Student: A tryptophan on a strand of this target's barrel catches my eye: large, aromatic, yet able to hydrogen-bond through its ring nitrogen. Around it lie more aromatics, a glutamate and a histidine. The target is a CREG-like beta-barrel domain-containing protein from Mycobacteriales, perhaps just one domain of it.
Target sequence: MTVNNAAAAARAVVAGTNVATLASLTDSGGPWASFIAYGQVGGAPVLCVSQLAEHGRNLARDPRASLSIVSTESVDDPLARSRVTLAGVVRTPLDVEVARQSYLAAAPSAATFIDFPDFTLWQLEIQRVRWVGGYGRMESVRTDAYLDGWLDA
The binder is a nanobody, a single antibody domain with three variable loops, CDR1 to CDR3.
Starting binder sequence: QVQLQESGGGLVQAGGSLRLSCAASGRISDIYAMGWFRQAPGKEREFVAAIVLVGGITNYADSVKGRFTISRDNAKNTVYLQMNSLKPEDTAVYYCAAIRLKDDDDHEVYWGQGTQVTVSS

The predicted pose of the binder on its target:
């Protein structure tokens, strides 16, 4: 697969779902995994988490994070499913209203809590992209190749 | 398992004031935030105001900032919405909401039955 094909495949996985496993760091520096919904702005995931929940406290303390995103395709062998790791750091969204609307489009039920003061919107500043396309196919994807394809959408 | 009872709605002339109350009962130990939403006929329910019960941090919809104040009474598990300078556009059913942490990464929202506020011109 060429660099463009792997980048396009990664974008398709991210665009094809709205849920992921979030990895964050506990106060002792250990790994924490949690289920989240996400929106996106230009391929950068947008999260909405309560600062009262473990993953919210973790991200407020240490912004390093990654998302494991699995395609929604039904396959007999779960290891054959396409998947993407997006790793980087969370930041306050540059355009909060755009990020808010992208999150609400992806998770409409968030309208019930998104305006409560303990919830924080984060946008993942992506530093690494890894795509796995099933058996024997895995590639590190250049972050710029991943991001540039969203400009064409 | 959490019951919310609103009171204080009614009919008021434009420019007037009302104070809504919301009392929480039942399994209230894990409620960490309470707030108010409203729904006008034919419209979606919209956020009005919320307060985090520990620390008292608040948030308001832009349309009510400076006119509405949310507050709480720790002793009674009750939140209030003081509504001043009311406008006909504020006419709606006002719903109390409470957020409870269901587990560390999840939450549950409870709603009251609503109280009608009508602002005549």
């Amino acid at each position: 697969m060429t660099v463009n094909n792997a980048a396009a495949a990664a974008r398709a996985v991210v665009a094809g779902t709205n849920v992921a496993t979030l990895a964050s760091l506990t106060d002792s520096g250990g790994p924490w995994a949690s289920f989240i919904a996400y929106g996106q702005v230009g391929g950068a995931p947008v999260l909405c988490v309560s600062q009262l929940a473990e993953h919210g406290r973790n991200l407020a303390r240490d912004p390093r994070a990654s998302l494991s995103i699995v395609s929604t395709e039904s396959v007999d062998d779960p290891l054959a499913r396409s998947r993407v790791t997006l790793a980087g750091v969370v930041r306050t969204p540059l355009d909060v209203e755009v990020a808010r609307q992208s999150y609400l489009a992806a998770a409409p039920s968030a309208a019930t809590f998104i305006d409560f003061p303990d919830f924080t919107l984060w946008q993942l500043e992506i530093q690494r992209v890894r795509w796995v396309g099933g058996y024997g196919r895995m590639e590190s994807v250049r972050t710029d190749a991943y991001l540039d394809g969203w400009l064409d959408a | 398992q959490v019951q919310l009872q609103e009171s204080g709605g009614g009919l008021v002339q434009a420019g007037g004031s009302l104070r809504l109350s919301c009392a929480a009962s039942g399994r209230i130990s894990d409620i960490y935030a309470m707030g108010w939403f409203r729904q006008a006929p034919g419209k979606e329910r919209e956020f009005v105001a919320a307060i985090v019960l520990v620390g008292g941090i608040t948030n308001y919809a832009d349309s009510v900032k400076g006119r509405f104040t949310i507050s709480r009474d720790n002793a009674k598990n009750t939140v209030y919405l003081q509504m001043n300078s009311l406008k006909p556009e504020d006419t709606a059913v006002y719903y109390c909401a409470a957020i409870r942490l269901k587990d560390d990464d999840d939450h549950e929202v409870y709603w009251g039955q609503g109280t009608q506020v009508t602002v005549s011109s």

Tutor: That tryptophan is Trp32. Near it are the target's Phe35, Glu54 and His55, and further along the site are Phe113, Phe116, Pro117 and Phe119. Numbering simply runs along each chain, not by an antibody scheme. Every structure and every outcome we discuss is computed; nothing here has been measured at the bench. The starting binder has no reliable modelled pose, so its contacts can't be read. It serves as the first current lead.

Student: The first step pairs p.Ala50Ile in CDR2 with p.Asp104Arg in CDR3. Does the pair render the binder less effective at binding the target?

Tutor: Yes, less effective, by prediction, so the starting design remains the current lead. Neither version gives a dependable pose, so no contact explains the drop. One replacement adds bulk and the other reverses a charge, but they were made together and the blame can't be divided.

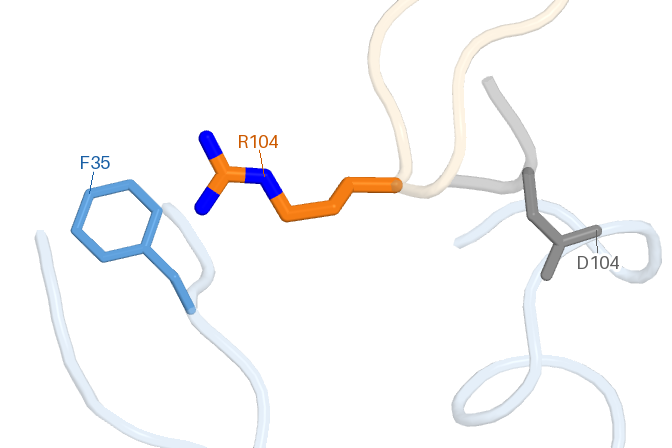
Close-up of the binder's p.Asp104Arg, with the old binder laid onto the new pose: old side chain gray, new one orange, and the target's Phe35 blue. The close-ups each come from a single predicted structure, whose polar contacts are dashed; the discussion ignores those that don't recur across predictions.

Student: Next come p.Ala50Gly in CDR2 and p.Ile99Trp in CDR3. If both were made, would you call the result a stronger or weaker binder?

Tutor: Weaker, the predictions say, and neither is kept. Again there is no trustworthy pose before or after. Glycine removes a small side chain while tryptophan adds a very large one, and nothing here separates their effects.

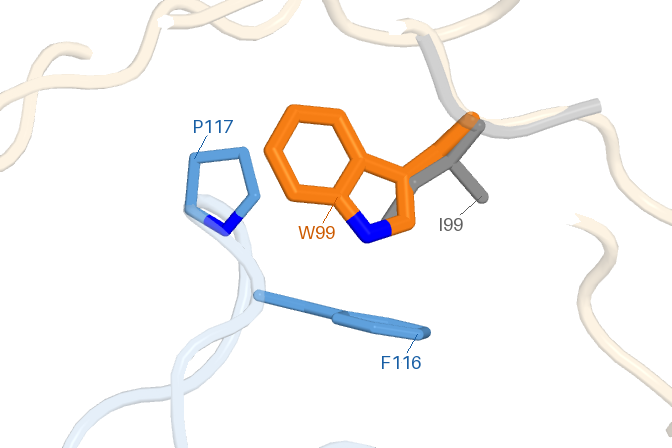
Close-up of the binder's p.Ile99Trp, with the old binder laid onto the new pose and the target's Phe116 and Pro117 shown.

Student: Staying in CDR3, the next step is p.Leu101Met with p.His107Phe. Is this pair something I'd regret ordering, binding-wise?

Tutor: No, it is predicted to improve binding, and both replacements carry forward into a new current lead. A readable interface now appears: Met101 rests against the target's Ala53, and Phe107 against Phe113 and Phe119. An aromatic ring plausibly suits that greasy aromatic patch better than histidine does, though the credit belongs to the pair.

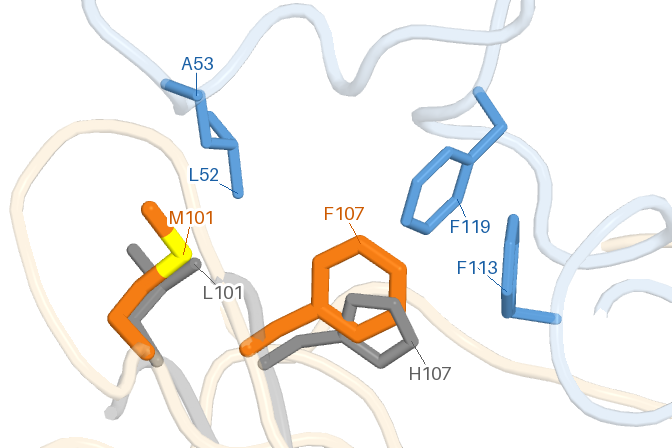
Close-up of the binder's p.His107Phe and p.Leu101Met beside the target's Leu52, Ala53, Phe113 and Phe119.

Student: Now p.Asp104Glu, which keeps the acid but lengthens the side chain. Any binding penalty?

Tutor: Yes, a predicted penalty, so Asp104 stays. In the current lead, Asp104 touches the target's Glu54 and shares a backbone-to-backbone hydrogen bond with it. Glu104 gains a salt bridge with Arg57 but sits close to Glu54, which has the same charge. Nearby, the binder's Asp105 loses its hydrogen bonds to Trp32 and to the backbone of Glu54, and Met101 shifts from Ala53 to Leu52. Repulsion between the two glutamates may outweigh the new salt bridge.

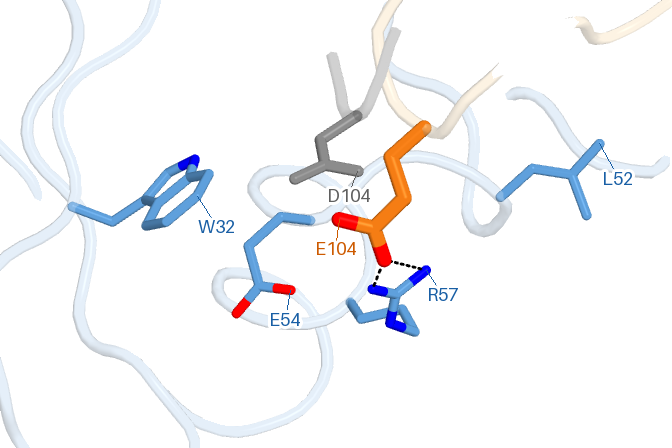
Close-up of the binder's p.Asp104Glu beside the target's Trp32, Leu52, Glu54 and Arg57.

Student: What about p.Asp104Asn together with p.Asp105Glu? Were the binder to carry both, how would it fare against the target relative to the current lead?

Tutor: Likely on par, according to the model, so the current lead is unchanged. Asn104 still touches Glu54, and its side chain now hydrogen-bonds to that residue's backbone. Glu105 keeps Asp105's hydrogen bond to Trp32 and its contacts with Ser34 and His55, but loses its hydrogen bonds to the backbone of Glu54 and His55. Elsewhere, the binder's Tyr32 gains a hydrogen bond to the target's Asp118 while Met101 leaves Ala53. The gains and losses may roughly cancel.

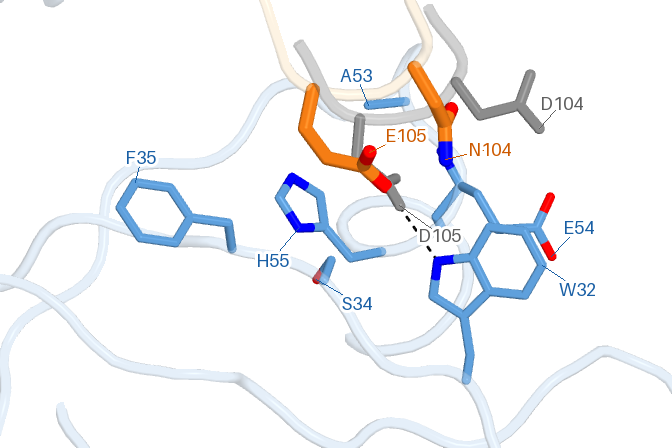
Close-up of the binder's p.Asp105Glu and p.Asp104Asn beside the target's Trp32, Ser34, Phe35, Ala53, Glu54 and His55.

Student: Over to CDR2, with p.Asn59Tyr. Is binding to the target enhanced by this variant?

Tutor: No, it is severely diminished in the predictions, and Asn59 stays. In the current lead, the Asn59 side chain hydrogen-bonds to the backbone of the target's Asp115 and lies against Pro117. With tyrosine, the model no longer settles on a reliable pose. Tyrosine is polar too, so its much greater size is the likelier problem.

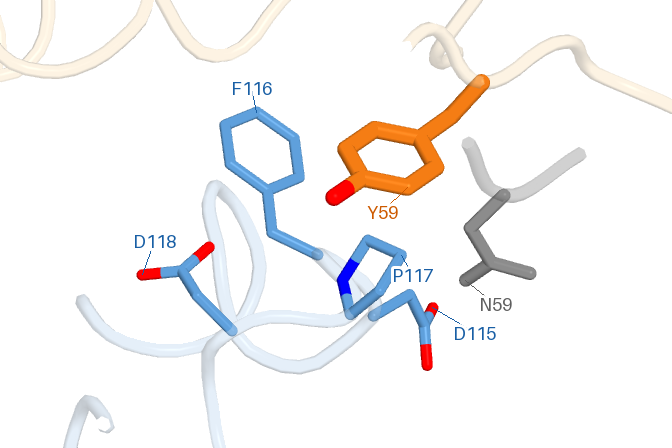
Close-up of the binder's p.Asn59Tyr beside the target's Asp115, Phe116, Pro117 and Asp118.

Student: Two more in CDR2: p.Ala50Ile and p.Ile57Leu. Does making both render the binder less effective?

Tutor: Yes, far less effective, as modelled, and neither is adopted. Before the change, Ala50 touches Phe116 and Ile57 touches Pro117; afterwards no dependable pose remains. Isoleucine may be too bulky at position 50, whereas leucine is about the same size as the isoleucine it replaces. That is only a suspicion, because the two came together.

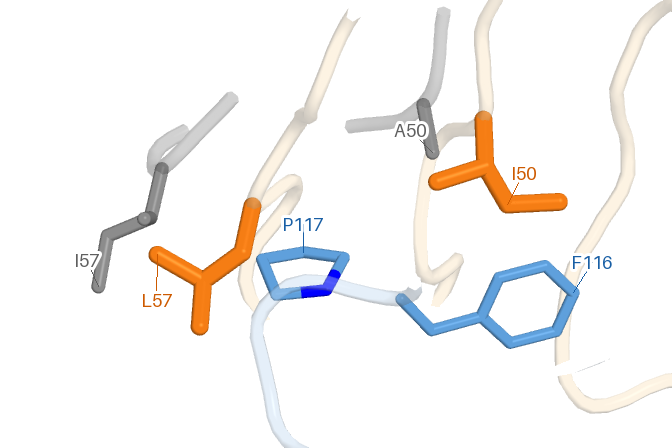
Close-up of the binder's p.Ala50Ile and p.Ile57Leu beside the target's Phe116 and Pro117.

Student: Back in CDR3, p.Asp105Ser swaps an acid for a small, neutral, polar residue. Would you call the result a stronger or weaker binder?

Tutor: Stronger, by prediction, and Ser105 joins the current lead. Asp105 gives up its contacts with Trp32, Ser34, Glu54 and His55, while Ser105 hydrogen-bonds to the backbone of the target's Phe35. The neighbouring Asp104 takes over the hydrogen bond to Trp32, though it loses its backbone pairing with Glu54. Tyr32 also reaches Asp118, and the binder's Phe47 meets Phe116. A small, uncharged side chain that can still hydrogen-bond seems to suit this spot.

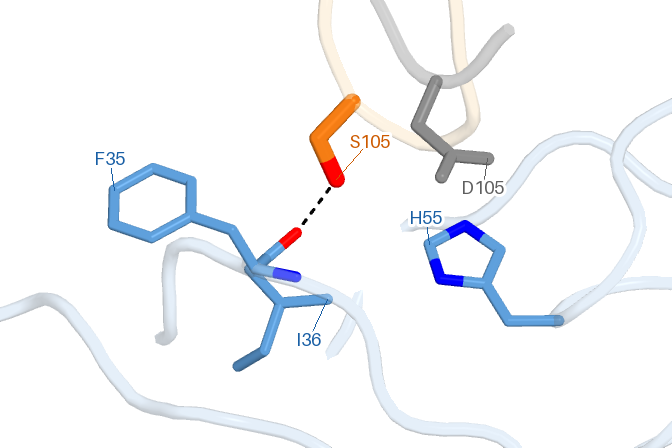
Close-up of the binder's p.Asp105Ser, with the old binder laid onto the new pose and the target's Phe35, Ile36 and His55 shown.

Student: And its neighbour, p.Asp104Leu: is that something I'd regret ordering?

Tutor: Very probably; predicted binding gets much worse, so Asp104 is retained. Its side chain hydrogen-bonds to Trp32 and to the backbone of Glu54, its own backbone hydrogen-bonds to His55, and it also touches Ser34. With leucine, no reliable pose survives. A nonpolar side chain can't make those hydrogen bonds, which probably matters here.

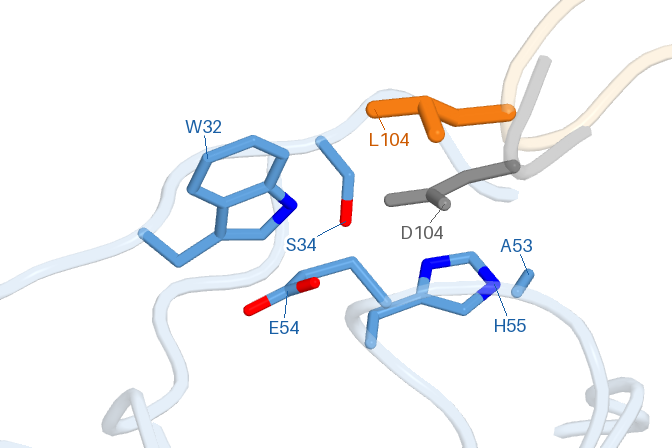
Close-up of the binder's p.Asp104Leu beside the target's Trp32, Ser34, Ala53, Glu54 and His55.

Student: Then p.Ser105Leu, at the position next door. Any binding penalty from that?

Tutor: Yes, a large one in the predictions, and Ser105 stays. The serine's hydrogen bond to the backbone of Phe35 has no counterpart, since the modelled pose is lost altogether. Leucine is both larger and unable to hydrogen-bond through its side chain, and either could hurt.

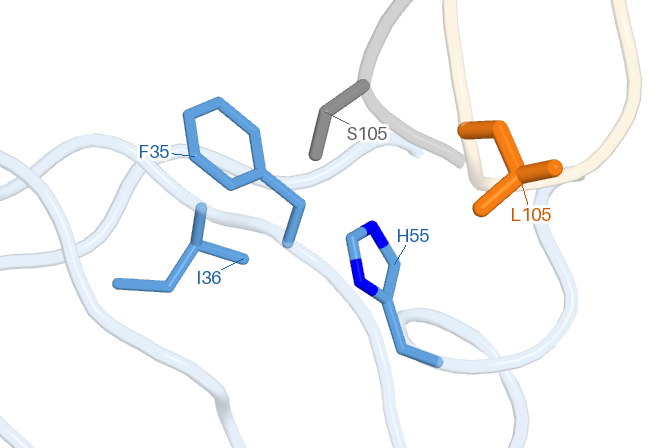
Close-up of the binder's p.Ser105Leu beside the target's Phe35, Ile36 and His55.

Student: In CDR2 there is also p.Thr58Phe. How would the binder carrying it fare relative to the current lead?

Tutor: Likely worse, the model suggests, so Thr58 remains. The contacts don't explain why. Threonine only grazes the target's Pro117, and so does phenylalanine. Asp104 even gains contact with Glu54 and a side-chain hydrogen bond to the backbone of His55.

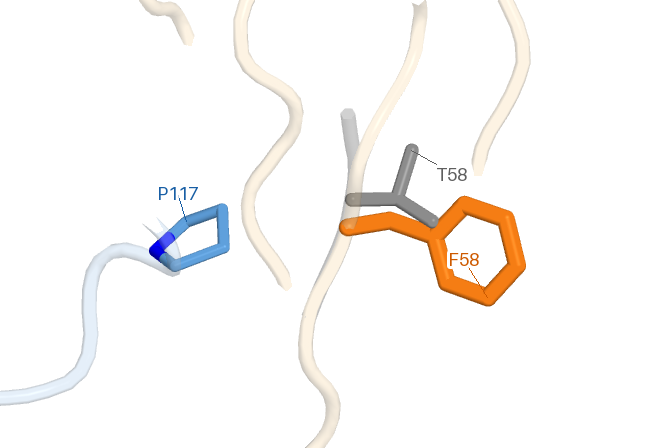
Close-up of the binder's p.Thr58Phe beside the target's Pro117.

Student: CDR1 hasn't come up yet. Is binding enhanced by p.Ala33Phe?

Tutor: No, it is sharply diminished by prediction, and Ala33 is kept. Alanine lies against the target's Phe116; with phenylalanine, the model finds no pose to trust. An aromatic partner for Phe116 sounds appealing, but the large ring probably doesn't fit where a small side chain sits.

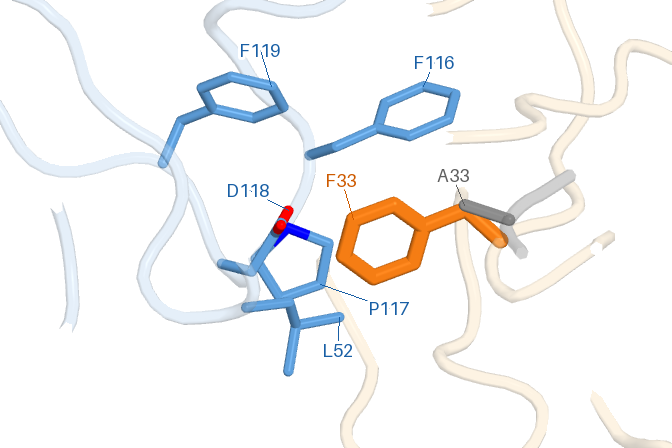
Close-up of the binder's p.Ala33Phe beside the target's Leu52, Phe116, Pro117, Asp118 and Phe119.

Student: At the same position, p.Ala33Ser is a much smaller change. Does it render the binder less effective?

Tutor: No, more effective, as predicted, and Ser33 enters the current lead. It keeps the contact with Phe116, and Asp104 gains a side-chain hydrogen bond to the backbone of His55. Yet Tyr32 loses its contact and hydrogen bond with Asp118, and Met101 loses Ala53. The contact changes alone don't account for the gain; they show only that serine is small enough to fit.

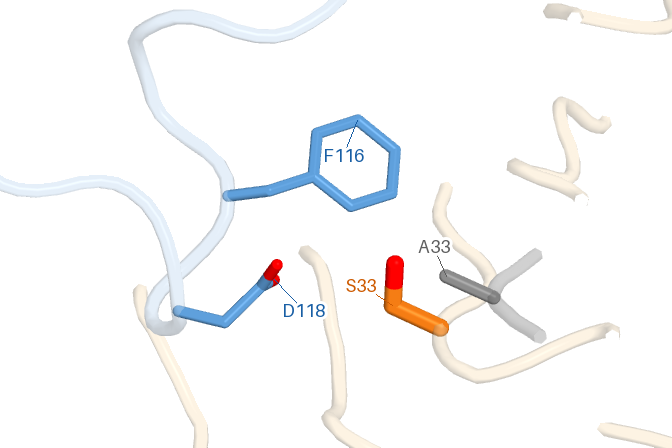
Close-up of the binder's p.Ala33Ser beside the target's Phe116 and Asp118.

Student: Also in CDR1, p.Gly35Asp puts an acid where there was no side chain. Stronger or weaker?

Tutor: Much weaker, the predictions indicate, so Gly35 stays. Glycine just brushes Phe116, and with aspartate the confident pose disappears. A charged group beside a greasy aromatic ring, in a space that held only glycine, is a plausible cause.

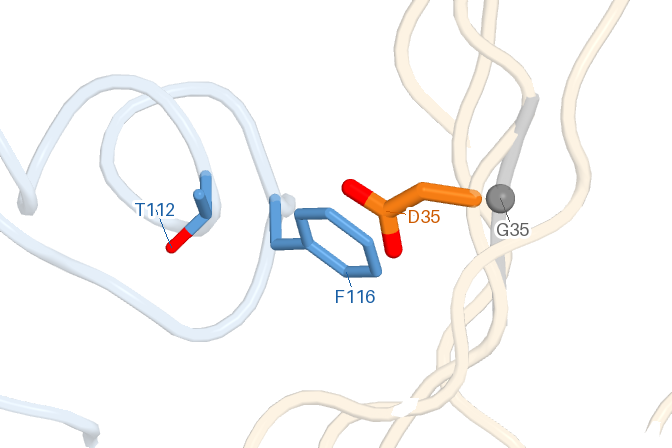
Close-up of the binder's p.Gly35Asp, with the variant laid onto the earlier design's pose and the target's Thr112 and Phe116 shown.

Student: The next step changes three places at once: p.Ser29Phe in CDR1, p.Ile57Leu in CDR2 and p.Ile99Leu in CDR3. Is the set something I'd regret ordering?

Tutor: No, it is expected to improve binding, and all three carry forward. Leu57 still rests on Pro117, and Leu99 on Phe113 and Phe116, just as the isoleucines did. Residue 29 has no lasting contact with the target before or after. Elsewhere, Tyr32 regains its hydrogen bond to Asp118, and Met101 touches both Leu52 and Ala53. Those recovered contacts may help, but no single replacement can claim the credit.

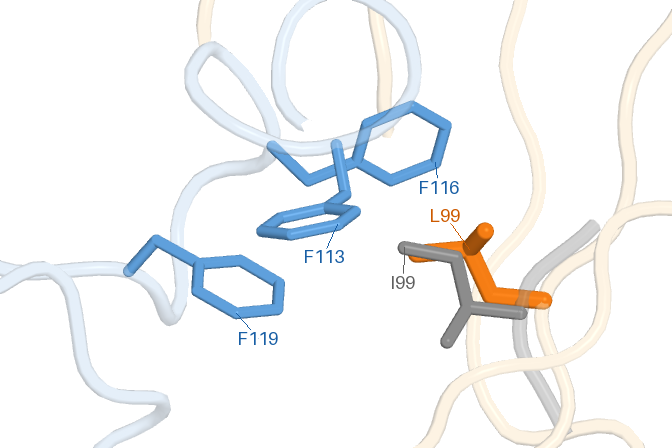
Close-up of the binder's p.Ile99Leu beside the target's Phe113, Phe116 and Phe119.

Student: And p.Arg100Glu in CDR3, a full reversal of charge. Any binding penalty?

Tutor: None, and no bonus either, in the model's view; the current lead keeps Arg100. Neither side chain holds a steady contact with the target, which fits the flat result. Phe47 does lose its contact with Phe116, without a visible cost.

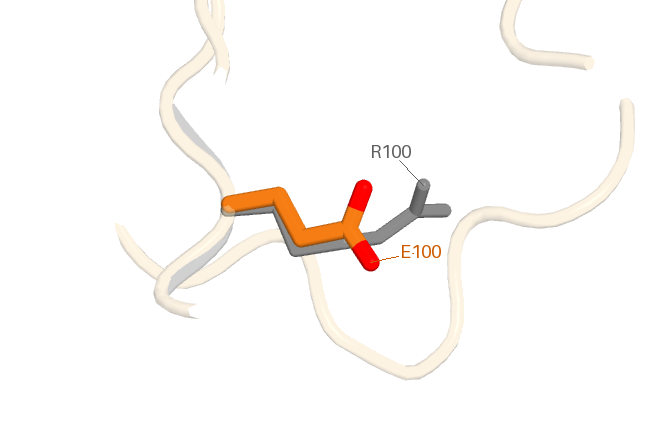
Close-up of the binder's p.Arg100Glu, with no target residue near enough to be drawn.

Student: So which design is the overall best?

Tutor: The one carrying p.Ser29Phe, p.Ala33Ser, p.Ile57Leu, p.Ile99Leu, p.Leu101Met, p.Asp105Ser and p.His107Phe. It is predicted to be far better than the starting binder, with a confident modelled interface.
Final binder sequence: QVQLQESGGGLVQAGGSLRLSCAASGRIFDIYSMGWFRQAPGKEREFVAAIVLVGGLTNYADSVKGRFTISRDNAKNTVYLQMNSLKPEDTAVYYCAALRMKDDSDFEVYWGQGTQVTVSS

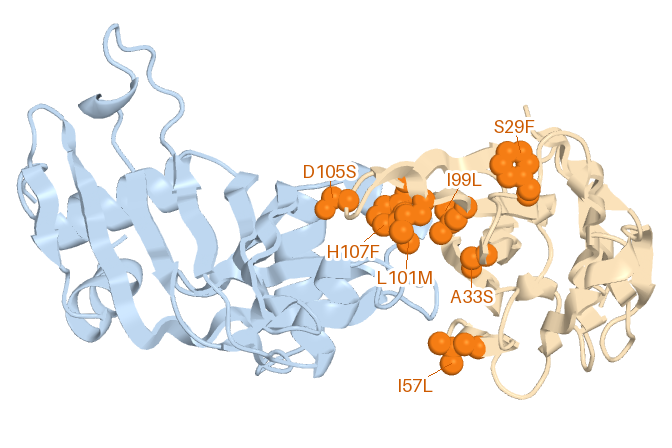
The whole final complex, with the target in pale blue, the binder in pale orange, and the side chains that differ from the start as orange spheres.

Student: What, then, does this target want from a binder?

Tutor: The predictions favor a greasy surface with a few well-placed polar groups. Nonpolar side chains at 57, 99, 101 and 107 cover Pro117, the Phe113 and Phe116 pair, the Leu52 and Ala53 edge, and the Phe113 and Phe119 patch. The framework's Phe37 and Phe47 add to the grip on Phe116. Leucine at 57 and 99, methionine at 101 and phenylalanine at 107 all arrived in groups, so their separate worth is unknown.

Beside Phe116, small is favored: serine or alanine at 33, and glycine at 35. Alanine at 50 looks best too, though every test there came with a partner.

Position 104 wants a short polar side chain that can reach Trp32 and the backbone of Glu54 and His55. Aspartate serves; asparagine is tolerated when paired with Glu105; glutamate and leucine each cost binding. Position 105 favors serine, and Asn59 is worth keeping for its hydrogen bond to Asp115's backbone. Tyr32 adds a polar link to Asp118, though one gain in predicted binding came without it.

What to avoid is bulk at 33 or 59, a charge at 35, and leucine at 104 or 105. Thr58 is also best left alone, for reasons the contacts don't reveal, while position 100 seems free to vary.